# Mutations at an antibody interface with antibiotic biosynthesis monooxygenase

Target, antibiotic biosynthesis monooxygenase: MIARLWHGRTPTEKADDYLAFLQQRALPDYRSTPGNIAAYILRRAEGEVTHFTTLTYWHSLESIEAFAGSDISQAKYYPEDADFLLEYEATVQHSELYS

Starting antibody Fv: VH: EVQLVQSGAEVKKPGASVKVSCKASGYTFTKSIMYWVRQAPGQGLEWIGEIEPFDGKTNFNEKFKSRATLTVDTSTSTAYLELSSLRSEDTAVYYCARGFRFDYWGQGTLVTVSS VL: DIQMTQSPSSLSASVGDRVTITCKASQNIYNNLAWFQQKPGKAPKGLIYSASKLQSGVPSRFSGSGSGTDFTLTISSLQPEDFATYYCQQYYTLPYTFGQGTKVEIK

This is the structural model for those sequences.
Amino acid sequence: MIARLWHGRTPTEKADDYLAFLQQRALPDYRSTPGNIAAYILRRAEGEVTHFTTLTYWHSLESIEAFAGSDISQAKYYPEDADFLLEYEATVQHSELYS
Amino acid sequence: EVQLVQSGAEVKKPGASVKVSCKASGYTFTKSIMYWVRQAPGQGLEWIGEIEPFDGKTNFNEKFKSRATLTVDTSTSTAYLELSSLRSEDTAVYYCARGFRFDYWGQGTLVTVSS
Amino acid sequence: DIQMTQSPSSLSASVGDRVTITCKASQNIYNNLAWFQQKPGKAPKGLIYSASKLQSGVPSRFSGSGSGTDFTLTISSLQPEDFATYYCQQYYTLPYTFGQGTKVEIK
Repeated sequence: MIARLWHGRTPTEKADDYLAFLQQRALPDYRSTPGNIAAYILRRAEGEVTHFTTLTYWHSLESIEAFAGSDISQAKYYPEDADFLLEYEATVQHSELYS
Repeated sequence: EVQLVQSGAEVKKPGASVKVSCKASGYTFTKSIMYWVRQAPGQGLEWIGEIEPFDGKTNFNEKFKSRATLTVDTSTSTAYLELSSLRSEDTAVYYCARGFRFDYWGQGTLVTVSS
Repeated sequence: DIQMTQSPSSLSASVGDRVTITCKASQNIYNNLAWFQQKPGKAPKGLIYSASKLQSGVPSRFSGSGSGTDFTLTISSLQPEDFATYYCQQYYTLPYTFGQGTKVEIK
């Protein structure tokens, strides 16, 4: 099992709208990709900046390629992200998940 | 001002295909997903599918996946729904709607399938 | 697929009444719920997203509440222009699904 973590930051005043966007666009997109096991959003307000992490679980690295393309370490962005994100982190982390 | 303007009503025979257009204006077309929803006469709403205009990626309700095609033409800011192998139960008003918050809907296109 | 069940299917009320419409999801959808108003012959209009967030331009007499599986749309003081059918819709997972609708008739 593979965990994929993406991190981003928004102005706190935009955080509720960004959460709604991620719930409506990103999470269903993850969940509809074959090999996705689960998808979650972690949110943490830090003053005028709010942090978002998408935490997704996958059967394999091959399953992630169907979502992220051949270079799975690259972060995937939607055009709408430009209205919310303070910066675009270029890469995402993948970790083996043990329980 | 955001507008979604759909093509006019259609009358089709069973087995035919229909293609409904949805022209968007008042926003950057490639910045929002486009949904398609239908409503049979006197009935509720049924989600058909969606298309991301910037890369053409689609998701469908499985009920329609074998018969529905969603496309976009970004040069004209127009989305298209094509539904093939029409049946009488496909008689409905077909709507396009802009994604995120579900805030803007087209006026609807009545498709009548008569035997 | 997630089933969305609305209650009641129809109601009649007087101007000024408080109207409550409920929506139940067949599984946990967290706050991924929208409410729509549809007047006869017109396209649906978004009222509420994220279960309780009012769309821009929607009168404050409309409110939404709930999370998980049980949701409520409330109209605090019914107006003549509120004659419509109201739909809930989940957007937690594909396919997106709607409730069957609640028709509100003004006496």

The site is helical, comprising D16, D17, A20, F21, Q23, Q24, R25, P28, D29 and R31, together with P79, E80, A82, D83 and F84. Numbering is sequential along each chain; antibody residues carry VH or VL, and unprefixed residues belong to the target. All structures and outcomes here are computed, not measured in an assay. Each variant is built on, and compared with, the best design so far.

## VH I33N and VL L94R

With VH I33N and VL L94R, the antibody is predicted to bind more tightly. In CDR-H1, asparagine lies against R25 as isoleucine did. In CDR-L3, arginine keeps leucine's contact with P28 and adds a salt bridge to D29. That charge pairing is a plausible cause, although the mutations are not separated. Both are carried forward.

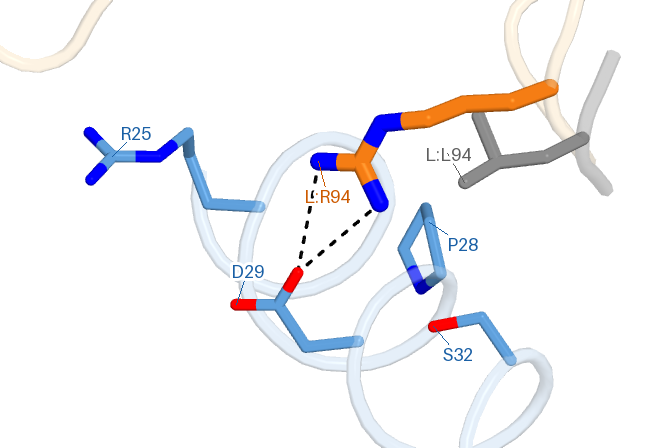
VL L94R near R25, P28 and D29, with the old side chain gray, the new one orange and target residues blue. Each close-up shows one of several predicted models, with close polar atoms joined by dashes; a bond that most other predictions lack is treated as absent in the text.

## VH E52Y and VL K53N

Combining VH E52Y with VL K53N leaves predicted affinity about level. The CDR-H2 tyrosine gives up glutamate's salt bridge to R25 but packs against R25, Y78, P79 and E80, hydrogen-bonding to the last. The CDR-L2 asparagine loses lysine's bridge to D16. New packing may offset the lost charge pairs; neither mutation is kept.

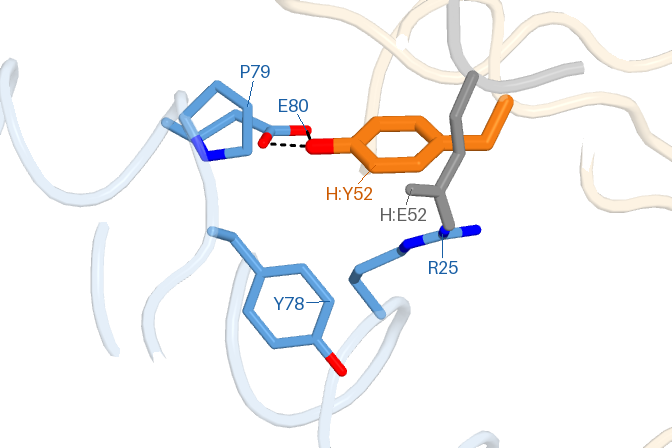
VH E52Y beside R25, Y78, P79 and E80.

## VH R101Y

VH R101Y makes predicted affinity fall sharply. The CDR-H3 arginine forms a salt bridge with D17, which neutral tyrosine cannot reproduce. The variant has no reliable modelled placement, so the roles of charge and shape remain uncertain.

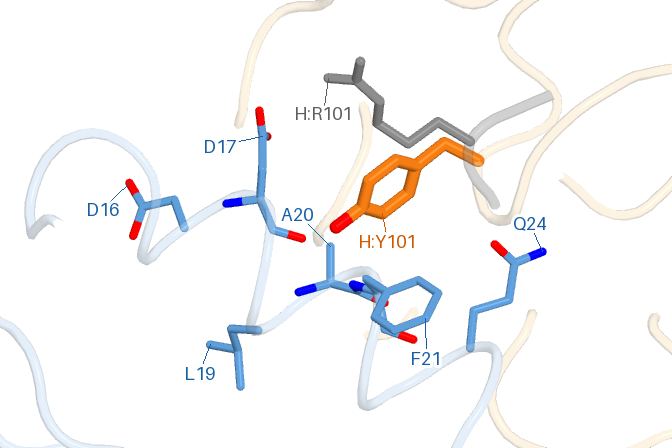
VH R101Y overlaid on the earlier pose, near D16, D17 and A20.

## VH F100L and VH F102L

The modelled interface deteriorates greatly with VH F100L and VH F102L, and no dependable complex emerges. In CDR-H3, VH F100 rests against A20, F21 and Q24, whereas VH F102 only grazes Q24. Leucine may cover this patch poorly, or the paired changes may disturb the loop.

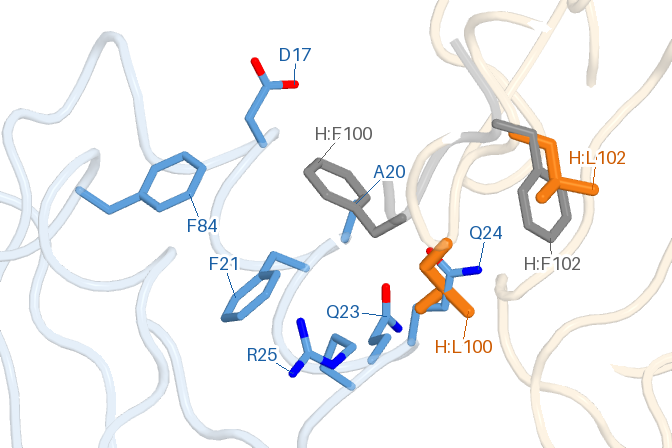
VH F100L and VH F102L overlaid on the earlier pose, near A20, F21 and Q24.

## VH Y35F and VL Y92W

The variant carrying VH Y35F and VL Y92W is predicted to bind more weakly. In CDR-L3, tryptophan retains tyrosine's packing and backbone hydrogen bond with R31. In CDR-H1, removing the hydroxyl loses only a faint contact with R25. These small differences do not explain the decline.

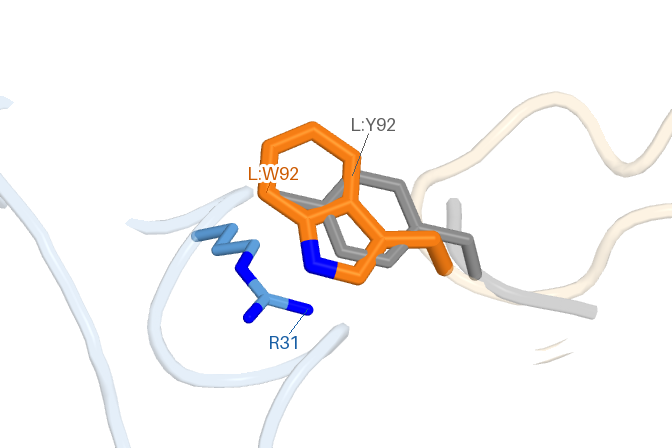
VL Y92W beside target R31.

## VH N33I and VH F100W

VH N33I with VH F100W has little effect on predicted affinity. The restored isoleucine still meets R25 and adds a backbone hydrogen bond with E80, while tryptophan extends phenylalanine's packing to D17. Meanwhile, the bridges from VH K31 to D83 and VH R101 to D17 disappear. Gains and losses may cancel, and the pair is set aside.

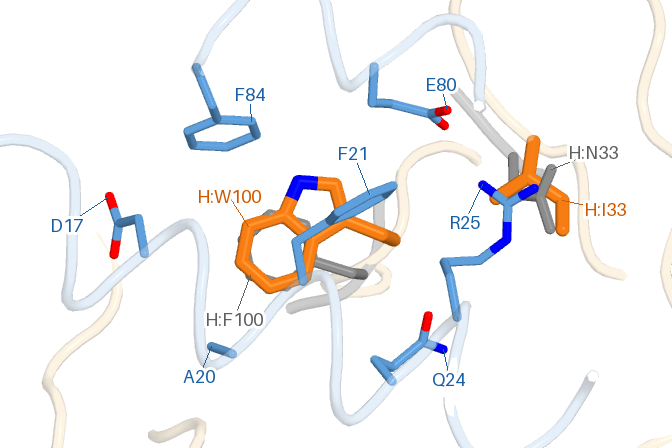
VH F100W and VH N33I among D17, A20, F21, Q24, R25 and E80.

## VH K31Y and VL Y96V

Predicted affinity drops steeply with VH K31Y and VL Y96V, leaving the binding geometry uncertain. The CDR-H1 lysine pairs with D83, and the CDR-L3 tyrosine hydrogen-bonds to the backbone of Q24. Neither replacement offers the same chemistry, so either could contribute.

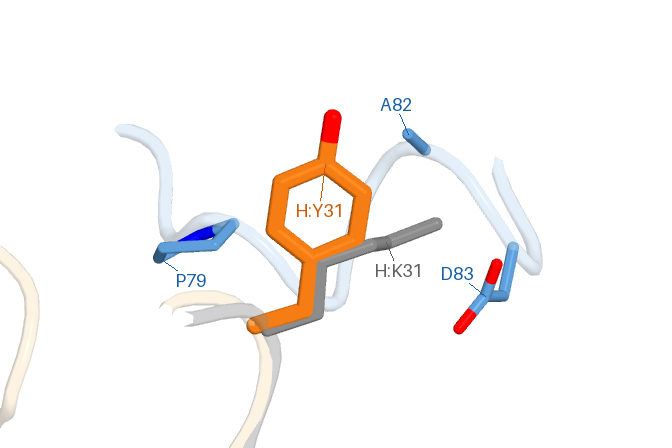
VH K31Y overlaid on the earlier pose, near P79, A82 and D83.

## VH F100Y and VL R94Y

Together, VH F100Y and VL R94Y are predicted to bind far more weakly, with no trustworthy placement. The first brings a hydroxyl to the largely nonpolar patch at A20 and F21; the second removes the charge facing D29. Since the starting design has a neutral residue there, charge loss may be only part of the reason.

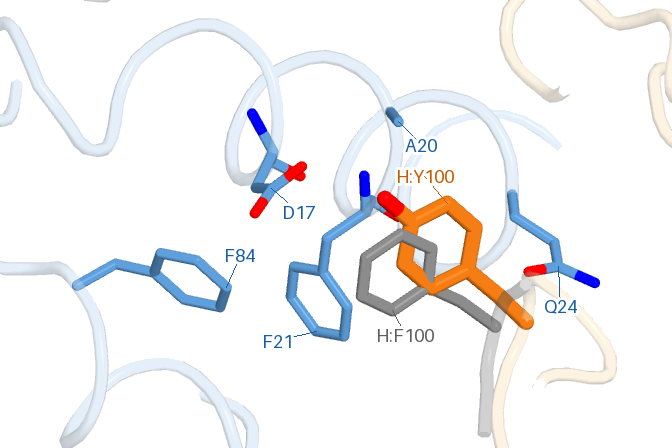
VH F100Y overlaid on the earlier pose, near A20, F21 and Q24.

## VL Y92Q and VL R94Y

Pairing VL Y92Q with VL R94Y severely degrades the modelled interface, which cannot be placed with confidence. Glutamine removes the ring lying against R31, and tyrosine again displaces the partner of D29. The recurrence casts suspicion on VL R94Y without isolating it.

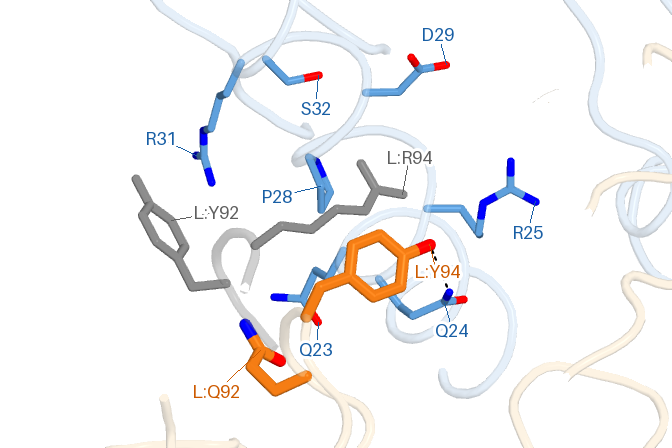
VL R94Y and VL Y92Q near P28, D29 and R31.

## VH K31Y and VH S32K

VH K31Y and VH S32K cause a large fall in predicted affinity. The bridge-forming lysine opposite D83 is removed, and a new lysine replaces a serine that only brushes E80. Shifting the charge along CDR-H1 apparently cannot compensate, though no reliable structure shows why.

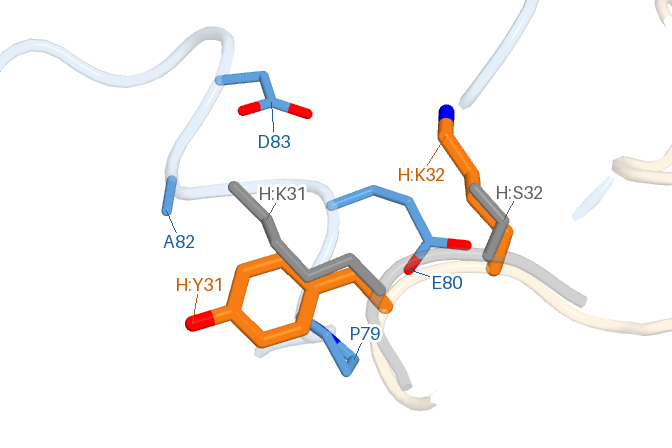
VH K31Y and VH S32K overlaid on the earlier pose, near E80 and D83.

## VL K53Y and VL Y92W

With VL K53Y and VL Y92W, predicted binding is much weaker and the pose unresolved. Tyrosine cannot form lysine's bridge to D16, and tryptophan enlarges the ring beside R31. The variant containing VL K53N loses that bridge with no net penalty, so added bulk may matter more than charge.

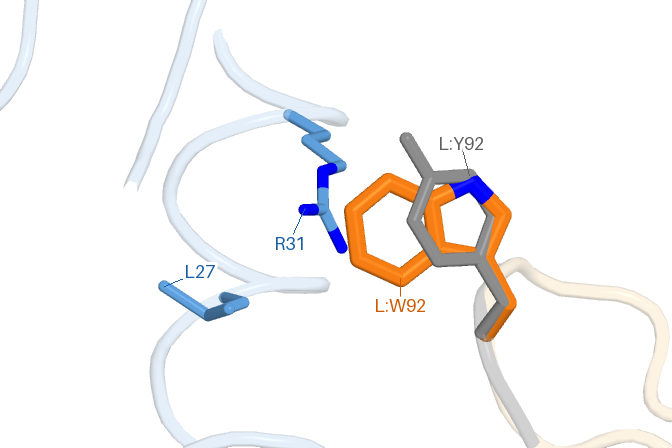
VL Y92W overlaid on the earlier pose, near L27 and R31.

## VH N33L

The modelled interface holds steady with VH N33L, which is not adopted. Leucine packs against R25 as asparagine does, suggesting that a medium-sized side chain suffices, polar or not. This indirectly points to VL L94R as the source of the earlier gain.

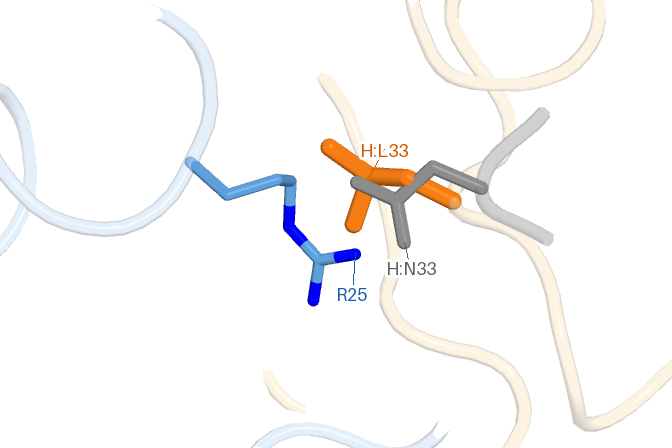
VH N33L beside R25.

## VH E52M

VH E52M is predicted to bind far more weakly and yields no credible complex. Methionine cannot replace glutamate's salt bridge to R25. Tyrosine, tolerated alongside VL K53N, also lacks that charge but supplies a ring and a hydrogen bond, compensation that methionine probably cannot match.

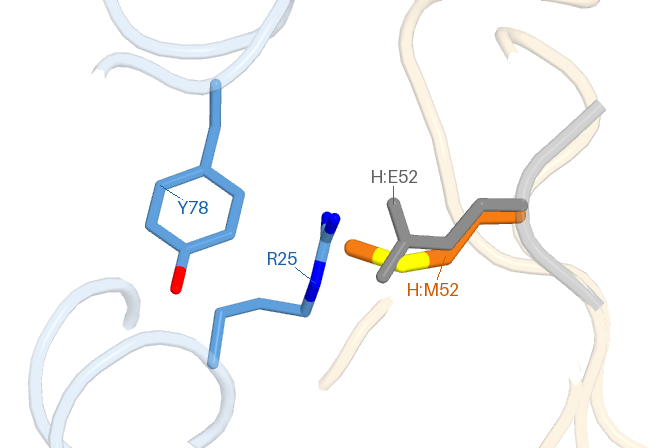
VH E52M overlaid on the earlier pose, near R25 and Y78.

## VH K31R and VL T93N

Predicted affinity rises with VH K31R and VL T93N. Arginine preserves the bridge to D83, and the CDR-L3 asparagine lightly contacts P28 and R31, where threonine makes no consistent contact. Elsewhere, VH Y35 gains a hydrogen bond to Q24 and VL Y96 packs against it, while VH F100 reaches D17 but loses its backbone bond with Q24. The benefit may come from this broader adjustment. Both mutations are carried forward.

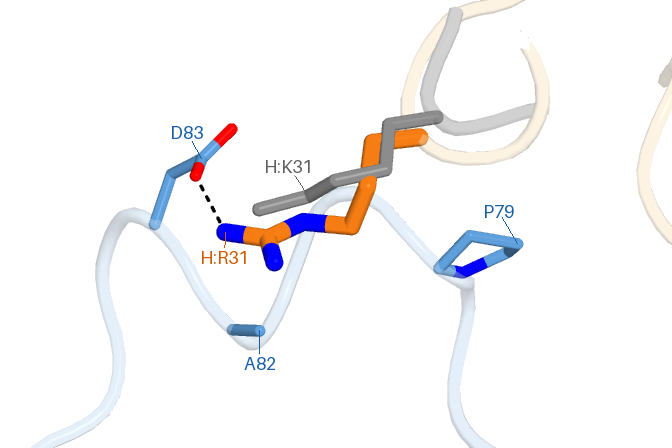
VH K31R near P79, A82 and D83.

## VL Y91D

The modelled interface improves with VL Y91D. This CDR-L3 tyrosine packs against Q23 and Q24; aspartate retains only the Q24 contact, while VL N93 gains a hydrogen bond to R31. Aspartate forms no salt bridge to the target, so its smaller size may instead let the loop settle more favorably. It joins the best design so far.

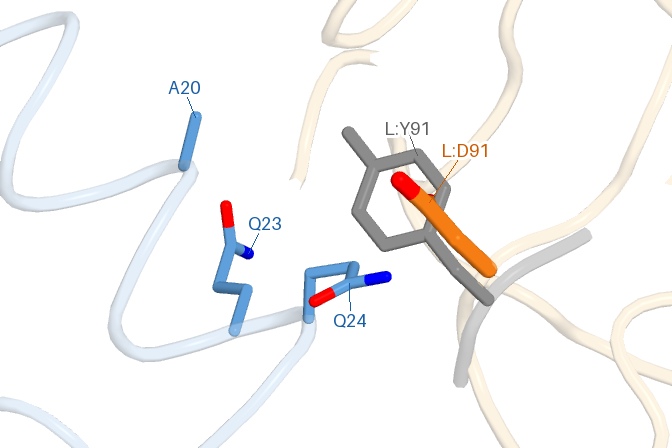
VL Y91D near A20, Q23 and Q24.

## VH S32P and VL N93L

VH S32P with VL N93L lowers predicted affinity markedly. Leucine packs against R31 but cannot keep asparagine's hydrogen bond. Proline, like serine, hardly meets E80, yet may distort CDR-H1: VH R31 loses contact with A82, and VH N33 its backbone bond with E80. VH F100 also leaves F84. New contacts between VL R94 and P28 appear insufficient to compensate.

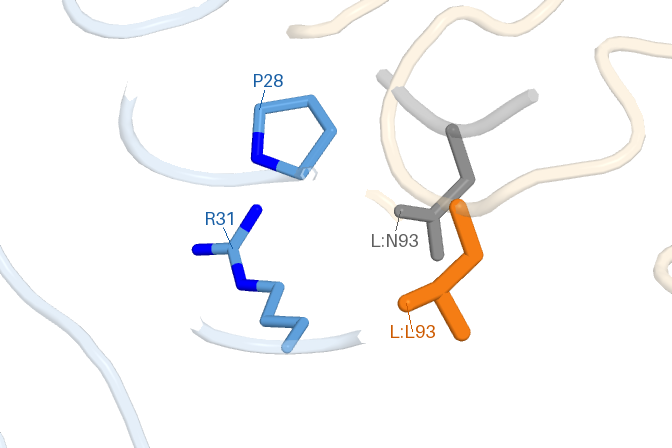
VL N93L beside P28 and R31.

## VH S32R and VL Y96V

Introducing VH S32R and VL Y96V makes the modelled interface deteriorate badly, with no convincing pose. Arginine replaces the small serine near E80, and valine removes tyrosine's packing and hydrogen bond at Q24. Crowding and lost contacts are both possible causes.

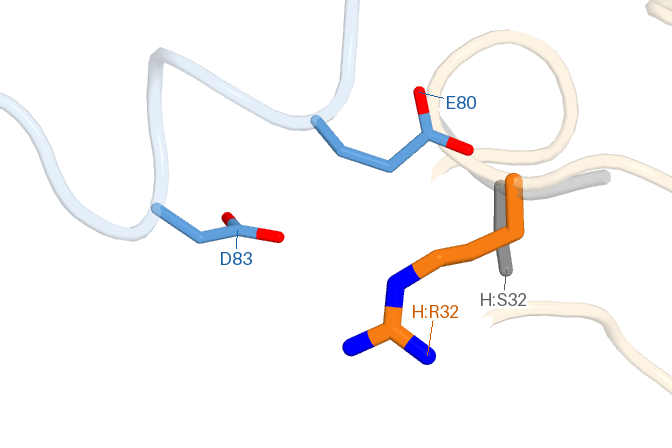
VH S32R overlaid on the earlier pose, near E80 and D83.

## The resulting design

The best design overall carries VH K31R and I33N with VL Y91D, T93N and L94R. It has a confidently modelled interface and is predicted to bind much more tightly than the starting antibody.

Final sequence: VH: EVQLVQSGAEVKKPGASVKVSCKASGYTFTRSNMYWVRQAPGQGLEWIGEIEPFDGKTNFNEKFKSRATLTVDTSTSTAYLELSSLRSEDTAVYYCARGFRFDYWGQGTLVTVSS VL: DIQMTQSPSSLSASVGDRVTITCKASQNIYNNLAWFQQKPGKAPKGLIYSASKLQSGVPSRFSGSGSGTDFTLTISSLQPEDFATYYCQQDYNRPYTFGQGTKVEIK

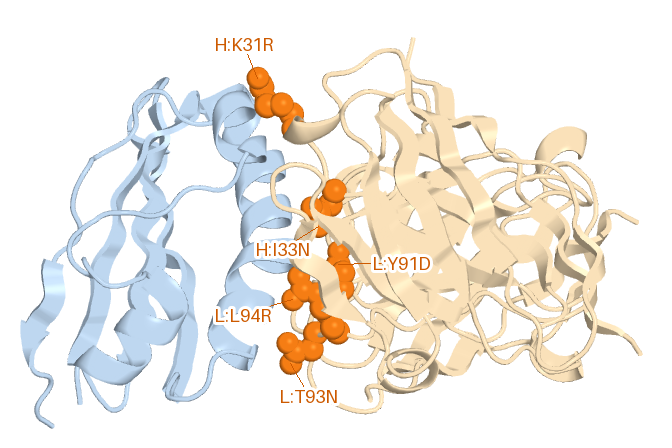
The final complex, with the target pale blue, the antibody pale orange and side chains that differ from the start as orange spheres.

## What the predictions favor

The predictions favor an aromatic core surrounded by complementary charges. VH F100 covers A20, F21, Q24 and F84, while VH Y35 and VL Y96 hydrogen-bond to Q24. Positive side chains at VH 31, VH 101 and VL 94 meet D83, D17 and D29, and VH E52 answers R25. Target R31 is served by a ring at VL 92 and a hydrogen-bonding asparagine at VL 93. Aspartate is preferred to tyrosine at VL 91, whereas VH 33 accepts asparagine or leucine.

The clearest changes to avoid are VH R101Y and VH E52M, each tested alone. Paired mutations also argue, less directly, against tyrosine at VH 31, VL 53 or VL 94, leucine or tyrosine at VH 100, tryptophan or glutamine at VL 92, leucine at VL 93, valine at VL 96, and long or rigid replacements for VH S32.